Design review of an antibody Fv against a phosphopantetheine-binding protein

The target is a bacterial phosphopantetheine-binding protein, or possibly one domain of it. Its site is a largely helical surface that mixes arginines and acidic residues with hydrophobic patches.

Target sequence: AGGHEHPRNDRDARILAALQSILDAEQISIDDDFFGIGGDSLTAVHLANSLRREMSIEIAIRDVFGHPTVRRLSDHVADRVGTDIDEGEI

Starting Fv: VH: QVQLQQWGAGLLKPSETLSLTCAVYGVSSSSYADYWIRQPPGKGLEWIGEIFGGEITAYNPSLKSRVTISVDTSKNQFSLKLSSVTAADTAVYYCARLTWEFRGSGTERSEIWGQGTMVTVSS VL: DIQMTQSPSSLSASVGDRVTITCRASQSVGYYLNWYQQKPGKAPKLLIYAADRLQSGVPSRFSGSGSGTDFTLTISSLQPEDFATYYCQQEFELPATFGQGTKLEIK

Predicted complex (target, then binder):
């Protein structure tokens, strides 16, 4: 894991919370690679499903594999897919 | 720089198992997915299945009972097996790799295909 | 499975023409729509991904637009090398599915 970088905005915080729940872990940096901190391929599937269902983010499972940190996944969501969480910043 | 080369037997009898292998050459990325697609002669493209990060497979439901995708990481190869073939399985089969590379402004996606293998199942 | 329907199935055009090909998904795929070009005997070549992002090395006369269920590939000024078959493909859900193709022929 890298250093402890905190969420930059509401989107980061929501994605981080979903990941924390899936991994049952509290100490996750937004720069931690999902697979380097105990995630496996099923973690990516669960995260994508959580984002779709709980946050109304239209995201493909392939993109979670391609953006394996909270920072990268959050930036990808903001850039390409419409989400209702784009309206909240922290 | 990444190239895919594919091989396997191109002529099968009904009920045999199709077996194809795809080797990946060049610089590997840390994030990728490998997949197989087929195209019957004169027809469109059909996604067969995919393996994410060498671990999780997803298969087309229409083929799920007959298809297996596997990986040999020591040789940087992935393979397709399709059991119990019929004439309907006659097609050109392609392997492909989808990769993601981080560039300072974001992640760039790329996609490389093998040359294709014509597989004919005798009627 | 998400069904992809292309229109037209074939199209005759002249060099220099503006060509438009459409693709409709049976349910929303967001921006997860790719366009491929395929010439006889060759593997498909990715032109556009994520609905409107041009793949590196693809001429700027190609463009994509749309989101959700309705998508368009446009060639602004057709060149001789553009005569090929074009496929749309969604990758929002697996199985990734392709349209039936549009054959673009010289008039």
């Amino acid at each position: 894991a890298g250093g402890h970088e905190h969420p930059r905005n509401d989107r980061d915080a929501r994605i981080l919370a979903a990941l924390q729940s899936i991994l049952d872990a509290e100490q996750i940096s937004i720069d931690d690679d999902f697979f380097g901190i105990g995630g496996d391929s099923l973690t990516a599937v669960h995260l994508a499903n959580s984002l779709r269902r709980e946050m109304s983010i239209e995201i493909a499972i392939r993109d979670v594999f391609g953006h394996p940190t909270v920072r990268r996944l959050s930036d990808h969501v903001a850039d390409r897919v419409g989400t209702d969480i784009d309206e909240g910043e922290i | 720089q990444v190239q895919l080369q594919q091989w396997g037997a191109g002529l099968l009898k009904p009920s045999e198992t199709l077996s194809l292998t795809c080797a990946v050459y060049g610089v590997s990325s840390s994030s990728y997915a490998d997949y197989w697609i087929r195209q019957p002669p004169g027809k469109g493209l059909e996604w067969i299945g995919e393996i994410f990060g060498g671990e999780i497979t997803a298969y087309n439901p229409s083929l799920k009972s007959r298809v297996t995708i596997s990986v040999d990481t020591s040789k940087n190869q992935f393979s397709l097996k399709l059991s119990s073939v019929t004439a309907a399985d006659t097609a050109v089969y392609y392997c492909a790799r989808l990769t993601w590379e981080f560039r300072g402004s974001g992640t760039e996606r790329s996609e490389i295909w093998g040359q294709g293998t014509m597989v004919t199942v005798s009627s | 499975d998400i069904q992809m329907t292309q229109s037209p199935s074939s199209l005759s055009a002249s060099v220099g023409d503006r060509v438009t090909i459409t693709c409709r998904a049976s349910q929303s795929v967001g921006y997860y729509l790719n366009w491929y070009q395929q010439k006889p005997g060759k593997a498909p070549k990715l032109l556009i991904y994520a609905a409107d992002r041009l793949q590196s090395g693809v001429p700027s006369r190609f463009s994509g637009s749309g989101s959700g269920t309705d998508f368009t590939l446009t060639i602004s000024s057709l060149q001789p090398e553009d005569f090929a078959t074009y496929y749309c493909q969604q990758e929002f859900e697996l199985p990734a599915t392709f349209g039936q193709g549009t054959k673009l022929e010289i008039k």

The structures and binding effects described here all come from computation rather than experiment. Numbering is sequential along each chain and follows no antibody scheme.

In the starting model, target Arg62 forms salt bridges with heavy-chain Glu50 and light-chain Glu91 and lies against heavy-chain Phe52, Leu98 and Trp100. The heavy chain also covers target Phe65, while the light chain reaches target Arg52, Glu58 and Arg80. Each round mutates the template, meaning the best design so far, initially the starting Fv.

Round 1 combines heavy-chain Phe52 to Asp with light-chain Gly30 to Asn and Glu93 to Leu. Predicted binding strength is far lower than for the template. Phe52 rests against target Arg62 and Phe65, Glu93 pairs with target Arg52, and Gly30 grazes target Glu58. The variant cannot be placed reliably. Losing an aromatic ring and a charge pair could explain this, though the mutations cannot be judged separately.

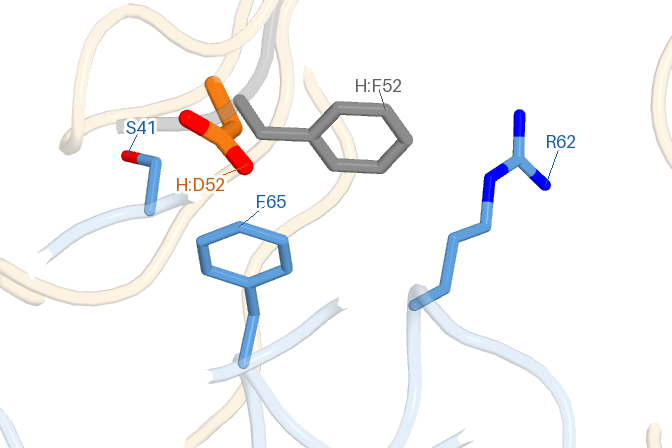
Heavy-chain Phe52 to Asp is overlaid on the template's pose, with the old side chain gray, the new one orange, and target Ser41, Arg62 and Phe65 blue. Throughout, dashed lines are the polar contacts of just the one model drawn; the text goes by what most predictions agree on, which may be fewer bonds.

Round 2 modifies the binder through heavy-chain Glu55 to Gln and light-chain Tyr31 to Gln and Glu91 to Asn, and its predicted affinity falls. Position 55 loses its hydrogen bond to target Ser41, and position 31 trades packing against target Arg80 for a hydrogen bond. Neutral Asn91 only brushes target Arg62, making the lost salt bridge one plausible cause.

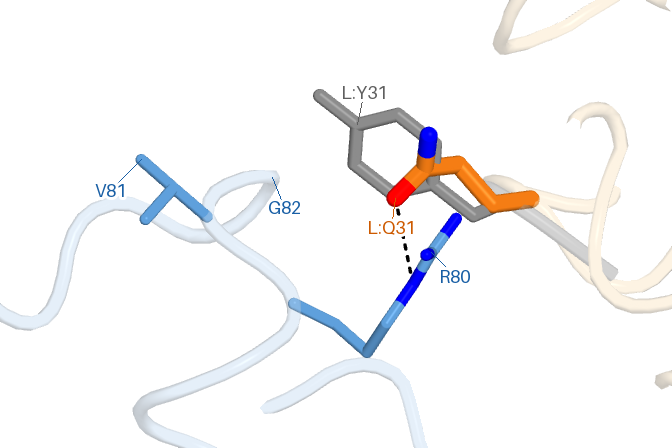
Light-chain Tyr31 to Gln is shown with target Arg80, Val81 and Gly82.

In round 3, with heavy-chain Ser31 to Lys and Tyr35 to Arg plus light-chain Asp52 to Met, modelled binding gets much worse. In the template, Ser31 hydrogen-bonds to the backbone of target Phe65, Tyr35 just reaches target Arg62, and Asp52 pairs with target Arg80. No dependable complex emerges, perhaps because the added positive charge suits an arginine-rich site poorly.

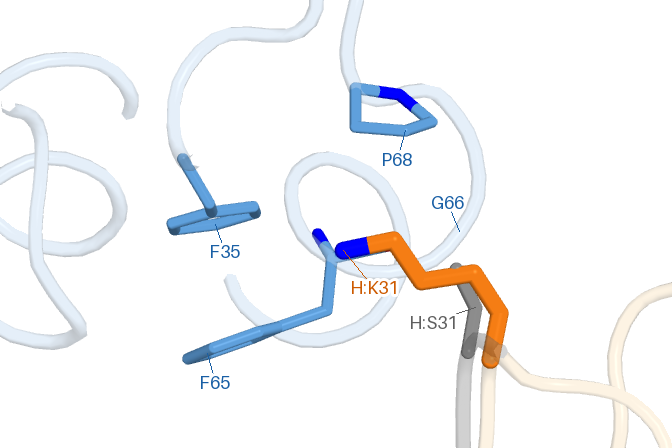
Heavy-chain Ser31 to Lys is overlaid on the template's pose beside target Phe35, Phe65, Gly66 and Pro68.

For round 4, light-chain Glu93 to Pro, computed binding strength is lower than the template's. The salt bridge from CDR-L3 to target Arg52 disappears, as does the backbone hydrogen bond from neighboring light-chain Phe92 to that arginine. Hydrogen bonds to target Glu58 and Ser41 also go. Proline restricts the backbone, so altered loop shape may matter more than the missing charge.

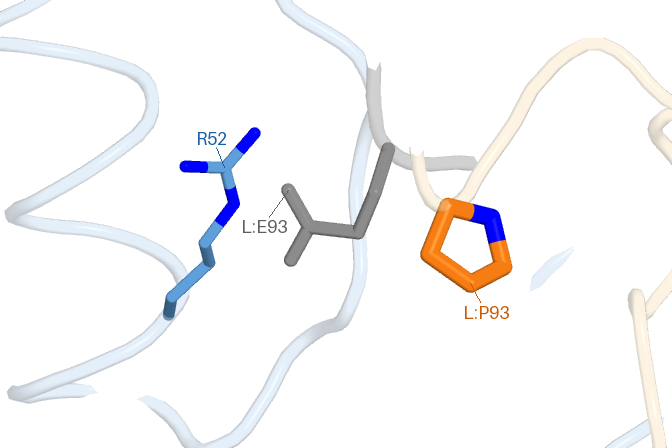
Light-chain Glu93 to Pro is shown with target Arg52.

Round 5 alters the light chain through Tyr31 to Asn, Gln89 to Val and Glu91 to Ser, and expected affinity drops. Asn31 hydrogen-bonds to target Arg80 where the ring used to lie, and light-chain Ala50 and Asp52 lose their links to that arginine. At target Arg62, Val89 gives up a marginal contact and Ser91 cannot keep the salt bridge. As in round 2, the ring at 31 and the acid at 91 leave together, so either loss could be responsible.

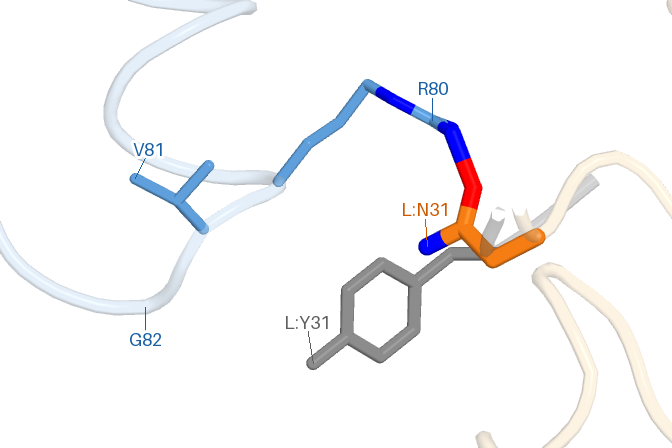
Light-chain Tyr31 to Asn appears beside target Arg80, Val81 and Gly82.

When it comes to round 6, heavy-chain Phe52 to Leu with light-chain Tyr31 to Arg and Glu91 to Asn, predicted binding gets far worse. The model finds no convincing arrangement, leaving only the old contacts to reason from. Target Arg62 would lose both an aromatic neighbor and an acidic partner, while target Arg80 would face a like charge in place of a tyrosine.

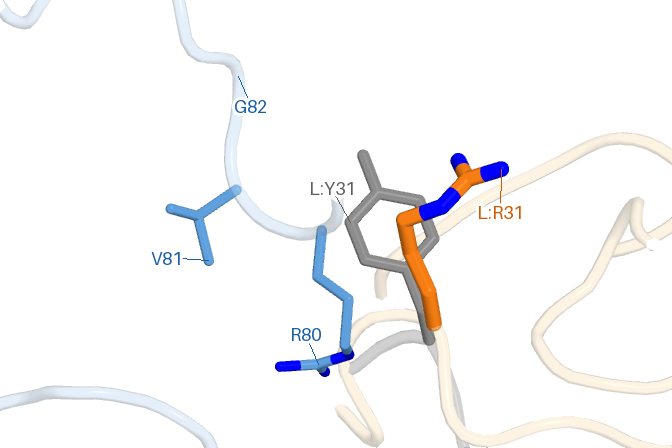
Light-chain Tyr31 to Arg is drawn with target Arg80, Val81 and Gly82.

Computed binding strength for the round 7 variant, heavy-chain Gly54 to Ser, seems level with the template. Neither residue at this CDR-H2 position keeps a contact with the target. Nearby, heavy-chain Ile56 gains packing against target Asp40 and Phe65, while heavy-chain Glu55 loses its hydrogen bond to target Ser41. These shifts may be minor or may cancel, and the template stays.

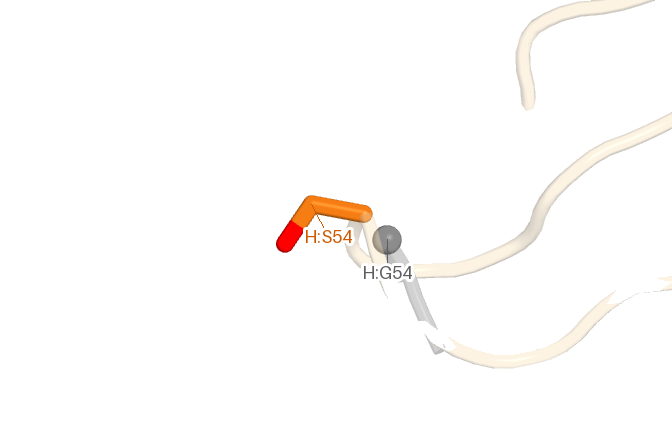
Heavy-chain Gly54 to Ser is shown with the old binder overlaid on the new pose and no target residue close enough to draw.

Round 8 changes light-chain Asp52 to Asn, and predicted affinity holds steady. The amide preserves the size of this CDR-L2 side chain but removes its charge and its salt bridge with target Arg80. That pairing seems to add little, possibly because it barely repays the cost of shedding water. The mutation is not kept.

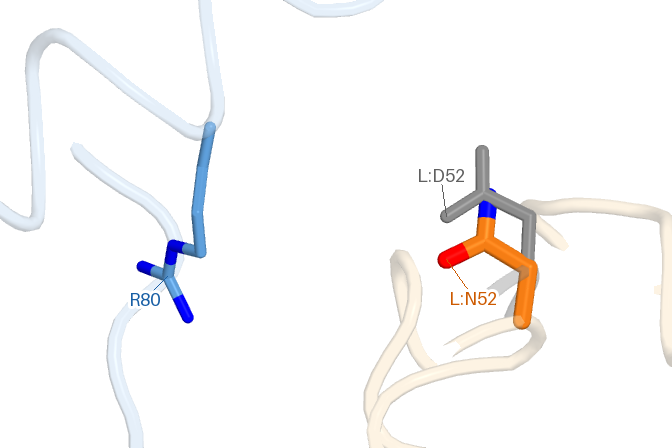
Light-chain Asp52 to Asn appears with target Arg80.

With light-chain Phe92 to Tyr in round 9, modelled binding stays about where it was. Either ring lies against target Arg52, Glu58 and Ile59, and the backbone hydrogen bond to Arg52 persists. Heavy-chain Phe52 gains contacts with target Ser41 and Ile61, while light-chain Glu93 loses its salt bridge. Tolerance of that loss supports a backbone explanation for round 4. The starting Fv remains the template.

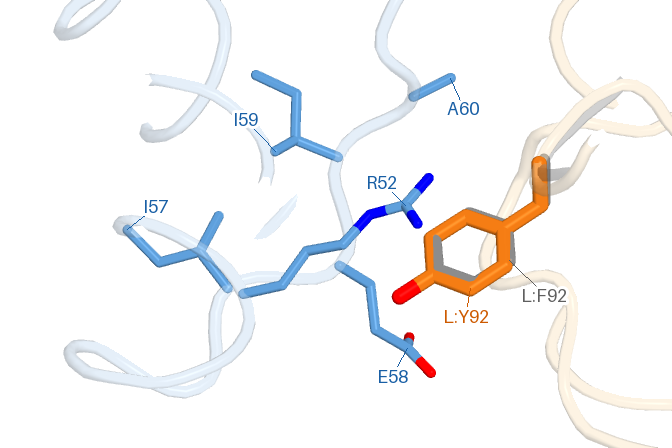
Light-chain Phe92 to Tyr is shown among target Arg52, Ile57, Glu58, Ile59 and Ala60.

Round 10 combines heavy-chain Ser31 to Thr and Gly54 to Ser with light-chain Glu91 to Asp. Predicted binding strength is higher than for the template. Thr31 exchanges a hydrogen bond to the backbone of target Phe65 for packing against target Gly66 and a hydrogen bond to target Arg72. Asp91 holds the salt bridge to target Arg62 with a shorter, less flexible side chain. Ser54 stays clear of the target, while heavy-chain Ile56 settles against target Phe35 and Phe65 and heavy-chain Glu55 again releases target Ser41. Since Ser54 alone is neutral, Thr31, Asp91 or the combination probably supplies the gain. All three mutations enter the new template.

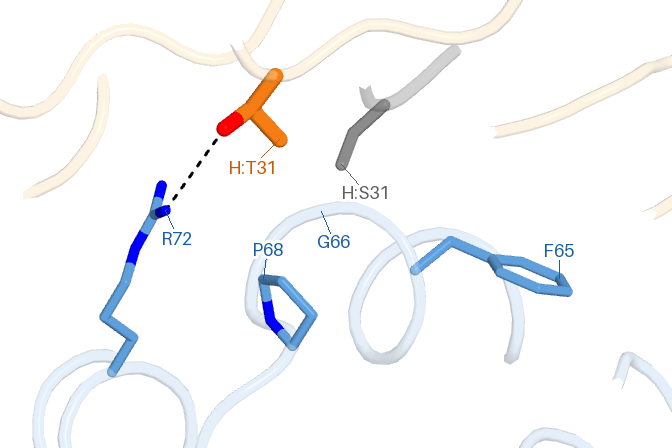
Heavy-chain Ser31 to Thr is drawn with target Phe65, Gly66, Pro68 and Arg72.

Round 11 introduces heavy-chain Thr57 to Lys and Leu98 to Ile with light-chain Tyr32 to Phe, and expected affinity falls sharply. In the template, Thr57 skims target Ser41, Leu98 flanks target Arg62, and Tyr32 hydrogen-bonds to target Asp63 and the Ala60 backbone. The variant has no trustworthy bound structure, so the added charge, altered branching and missing hydroxyl cannot be weighed against one another.

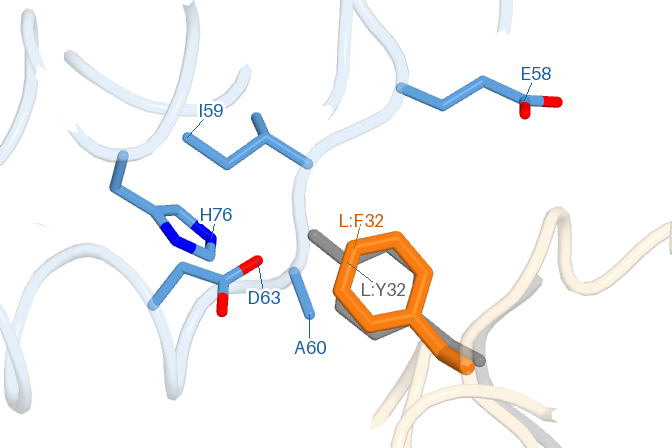
Light-chain Tyr32 to Phe appears with target Glu58, Ile59, Ala60, Asp63 and His76.

As for round 12, heavy-chain Phe52 to Leu, Leu98 to Ser and Trp100 to Tyr, computed binding gets much worse. Phe52 covers target Phe65 in the template, Leu98 and Trp100 lie along target Arg62, and Trp100 also meets target Gly66. Every replacement is smaller, which may hollow out the hydrophobic center of the interface, although the variant's placement is too uncertain to confirm it.

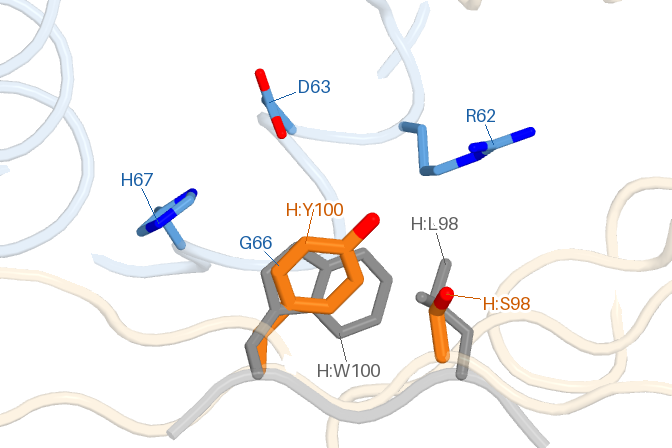
Heavy-chain Trp100 to Tyr and Leu98 to Ser are shown with target Arg62, Asp63, Gly66 and His67.

For round 13, heavy-chain Arg109 to Pro, modelled binding strength is lower than the template's. Arg109 sits near target Arg62, so removing it should ease repulsion. However, Pro109 makes no lasting contact, heavy-chain Ile56 leaves target Phe35, and light-chain Phe92 leaves target Ala60. Proline may distort CDR-H3 enough to outweigh both the charge relief and a new hydrogen bond from light-chain Arg53 to the backbone of target Asp79.

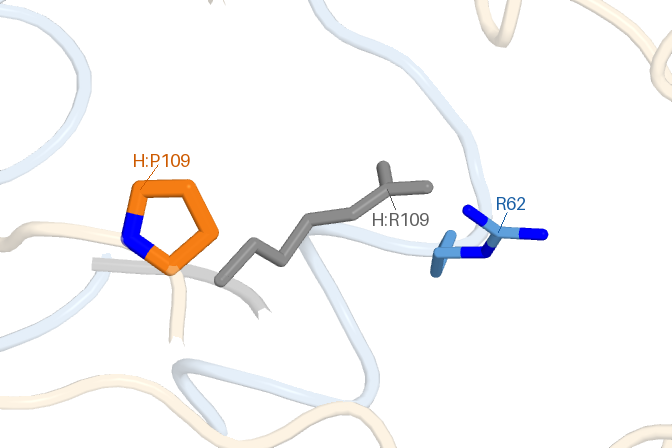
Heavy-chain Arg109 to Pro is drawn beside target Arg62.

Round 14 modifies the binder through light-chain Tyr32 to Asn, and its predicted affinity is essentially unchanged. The tyrosine's packing and hydrogen bonds around target Ile59, Ala60 and Asp63 give way to a hydrogen bond with the backbone of target Glu58. The contacts do not explain why this costs so little, but the result suggests that the missing hydroxyl alone does not account for round 11. The template keeps Tyr32.

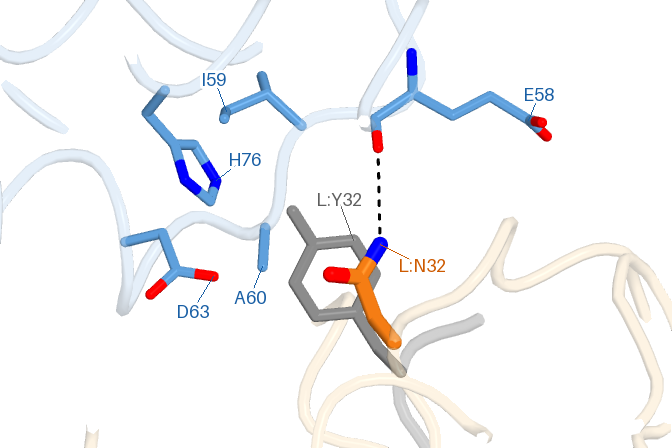
Light-chain Tyr32 to Asn is shown with target Glu58, Ile59, Ala60, Asp63 and His76.

When it comes to heavy-chain Gly106 to Thr in round 15, computed binding gets better. The glycine has no stable contact, whereas Thr106 lightly touches target Asp79 and neighboring heavy-chain Ser105 now rests against target Asp75. With so little direct contact, the benefit may come from the branched threonine steadying CDR-H3 against this helix. Thr106 joins the template.

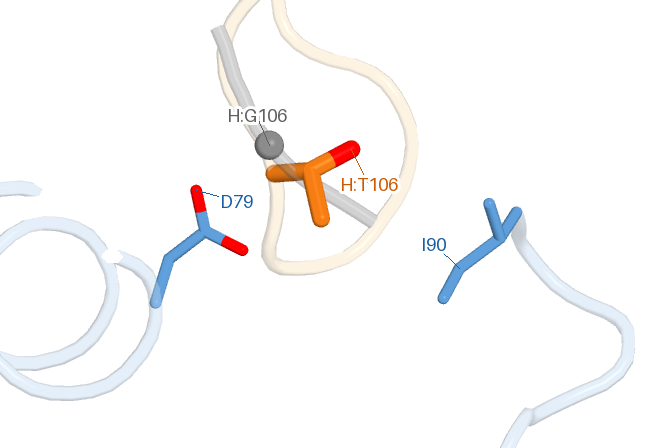
Heavy-chain Gly106 to Thr appears with target Asp79 and Ile90.

Round 16 combines heavy-chain Arg103 to Ser with light-chain Arg53 to Tyr and Phe92 to Thr. Expected binding strength is far below the template's. Arg103 has no regular target partner, but Arg53 pairs with target Asp79 and Phe92 spreads over target Arg52, Glu58, Ile59 and Ala60. The variant settles into no credible binding mode. The lost ring and salt bridge are likely causes, though an indirect effect through CDR-H3 remains possible.

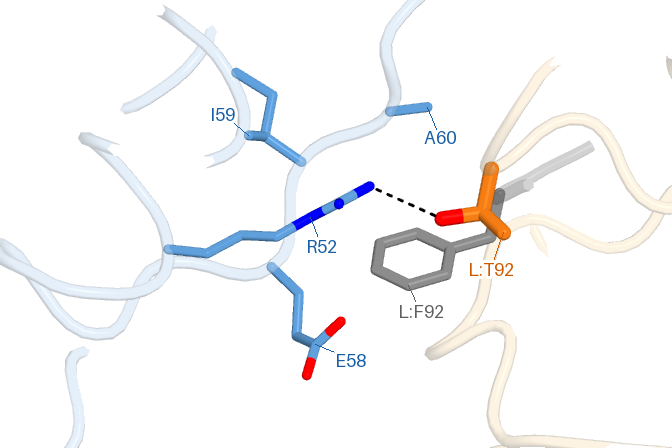
Light-chain Phe92 to Thr is drawn with target Arg52, Glu58, Ile59 and Ala60.

Round 17 applies light-chain Phe92 to Tyr to the current template, and modelled affinity holds steady. The existing contacts survive, and tyrosine adds a hydrogen bond to target Arg52 without evident benefit. As in round 9, the shared ring appears to do the work, and Phe92 stays.

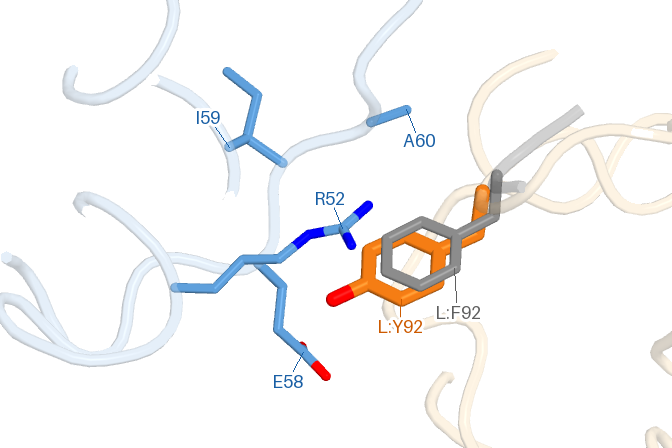
Light-chain Phe92 to Tyr appears beside target Arg52, Glu58, Ile59 and Ala60.

The best design overall is the round 15 template, carrying heavy-chain Ser31 to Thr, Gly54 to Ser and Gly106 to Thr, and light-chain Glu91 to Asp. It is predicted to bind better than the starting Fv, with moderate confidence in the modelled interface.

Final Fv: VH: QVQLQQWGAGLLKPSETLSLTCAVYGVSSSTYADYWIRQPPGKGLEWIGEIFGSEITAYNPSLKSRVTISVDTSKNQFSLKLSSVTAADTAVYYCARLTWEFRGSTTERSEIWGQGTMVTVSS VL: DIQMTQSPSSLSASVGDRVTITCRASQSVGYYLNWYQQKPGKAPKLLIYAADRLQSGVPSRFSGSGSGTDFTLTISSLQPEDFATYYCQQDFELPATFGQGTKLEIK

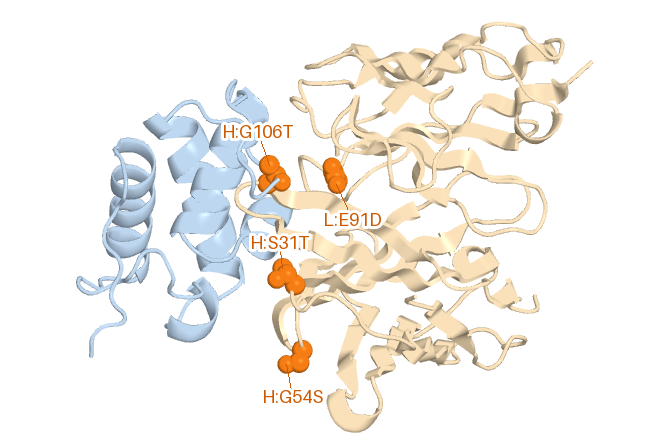
The whole final complex shows the target in pale blue, the binder in pale orange, and side chains that differ from the start as orange spheres.

The predictions favor a binder that surrounds target Arg62 with acids for its charge and bulky nonpolar groups along its length. Heavy-chain Glu50 and light-chain Asp91 provide the acids, and heavy-chain Leu98 and Trp100 the packing. Alongside them, heavy-chain Phe52 and Ile56 cover target Phe65. Threonine suits heavy-chain position 106, the only gain traced to a single mutation. It also fits at heavy-chain position 31, where it retains contact with target Gly66, though not the hydrogen bond to target Arg72.

On the light chain, the favored design has an aromatic ring at position 92, where Phe and Tyr serve about equally, with Tyr31 against target Arg80 and Arg53 paired with target Asp79. Light-chain positions 32 and 52 each accept Asn with little predicted change, so a visible contact is not necessarily an essential one.

The predictions argue against proline at light-chain position 93 or heavy-chain position 109. They also disfavor neutralizing light-chain position 91, shrinking the hydrophobic residues around target Arg62 and Phe65, and adding positive charge near the target's arginines, although these cautions rest on mutations tested only in combination.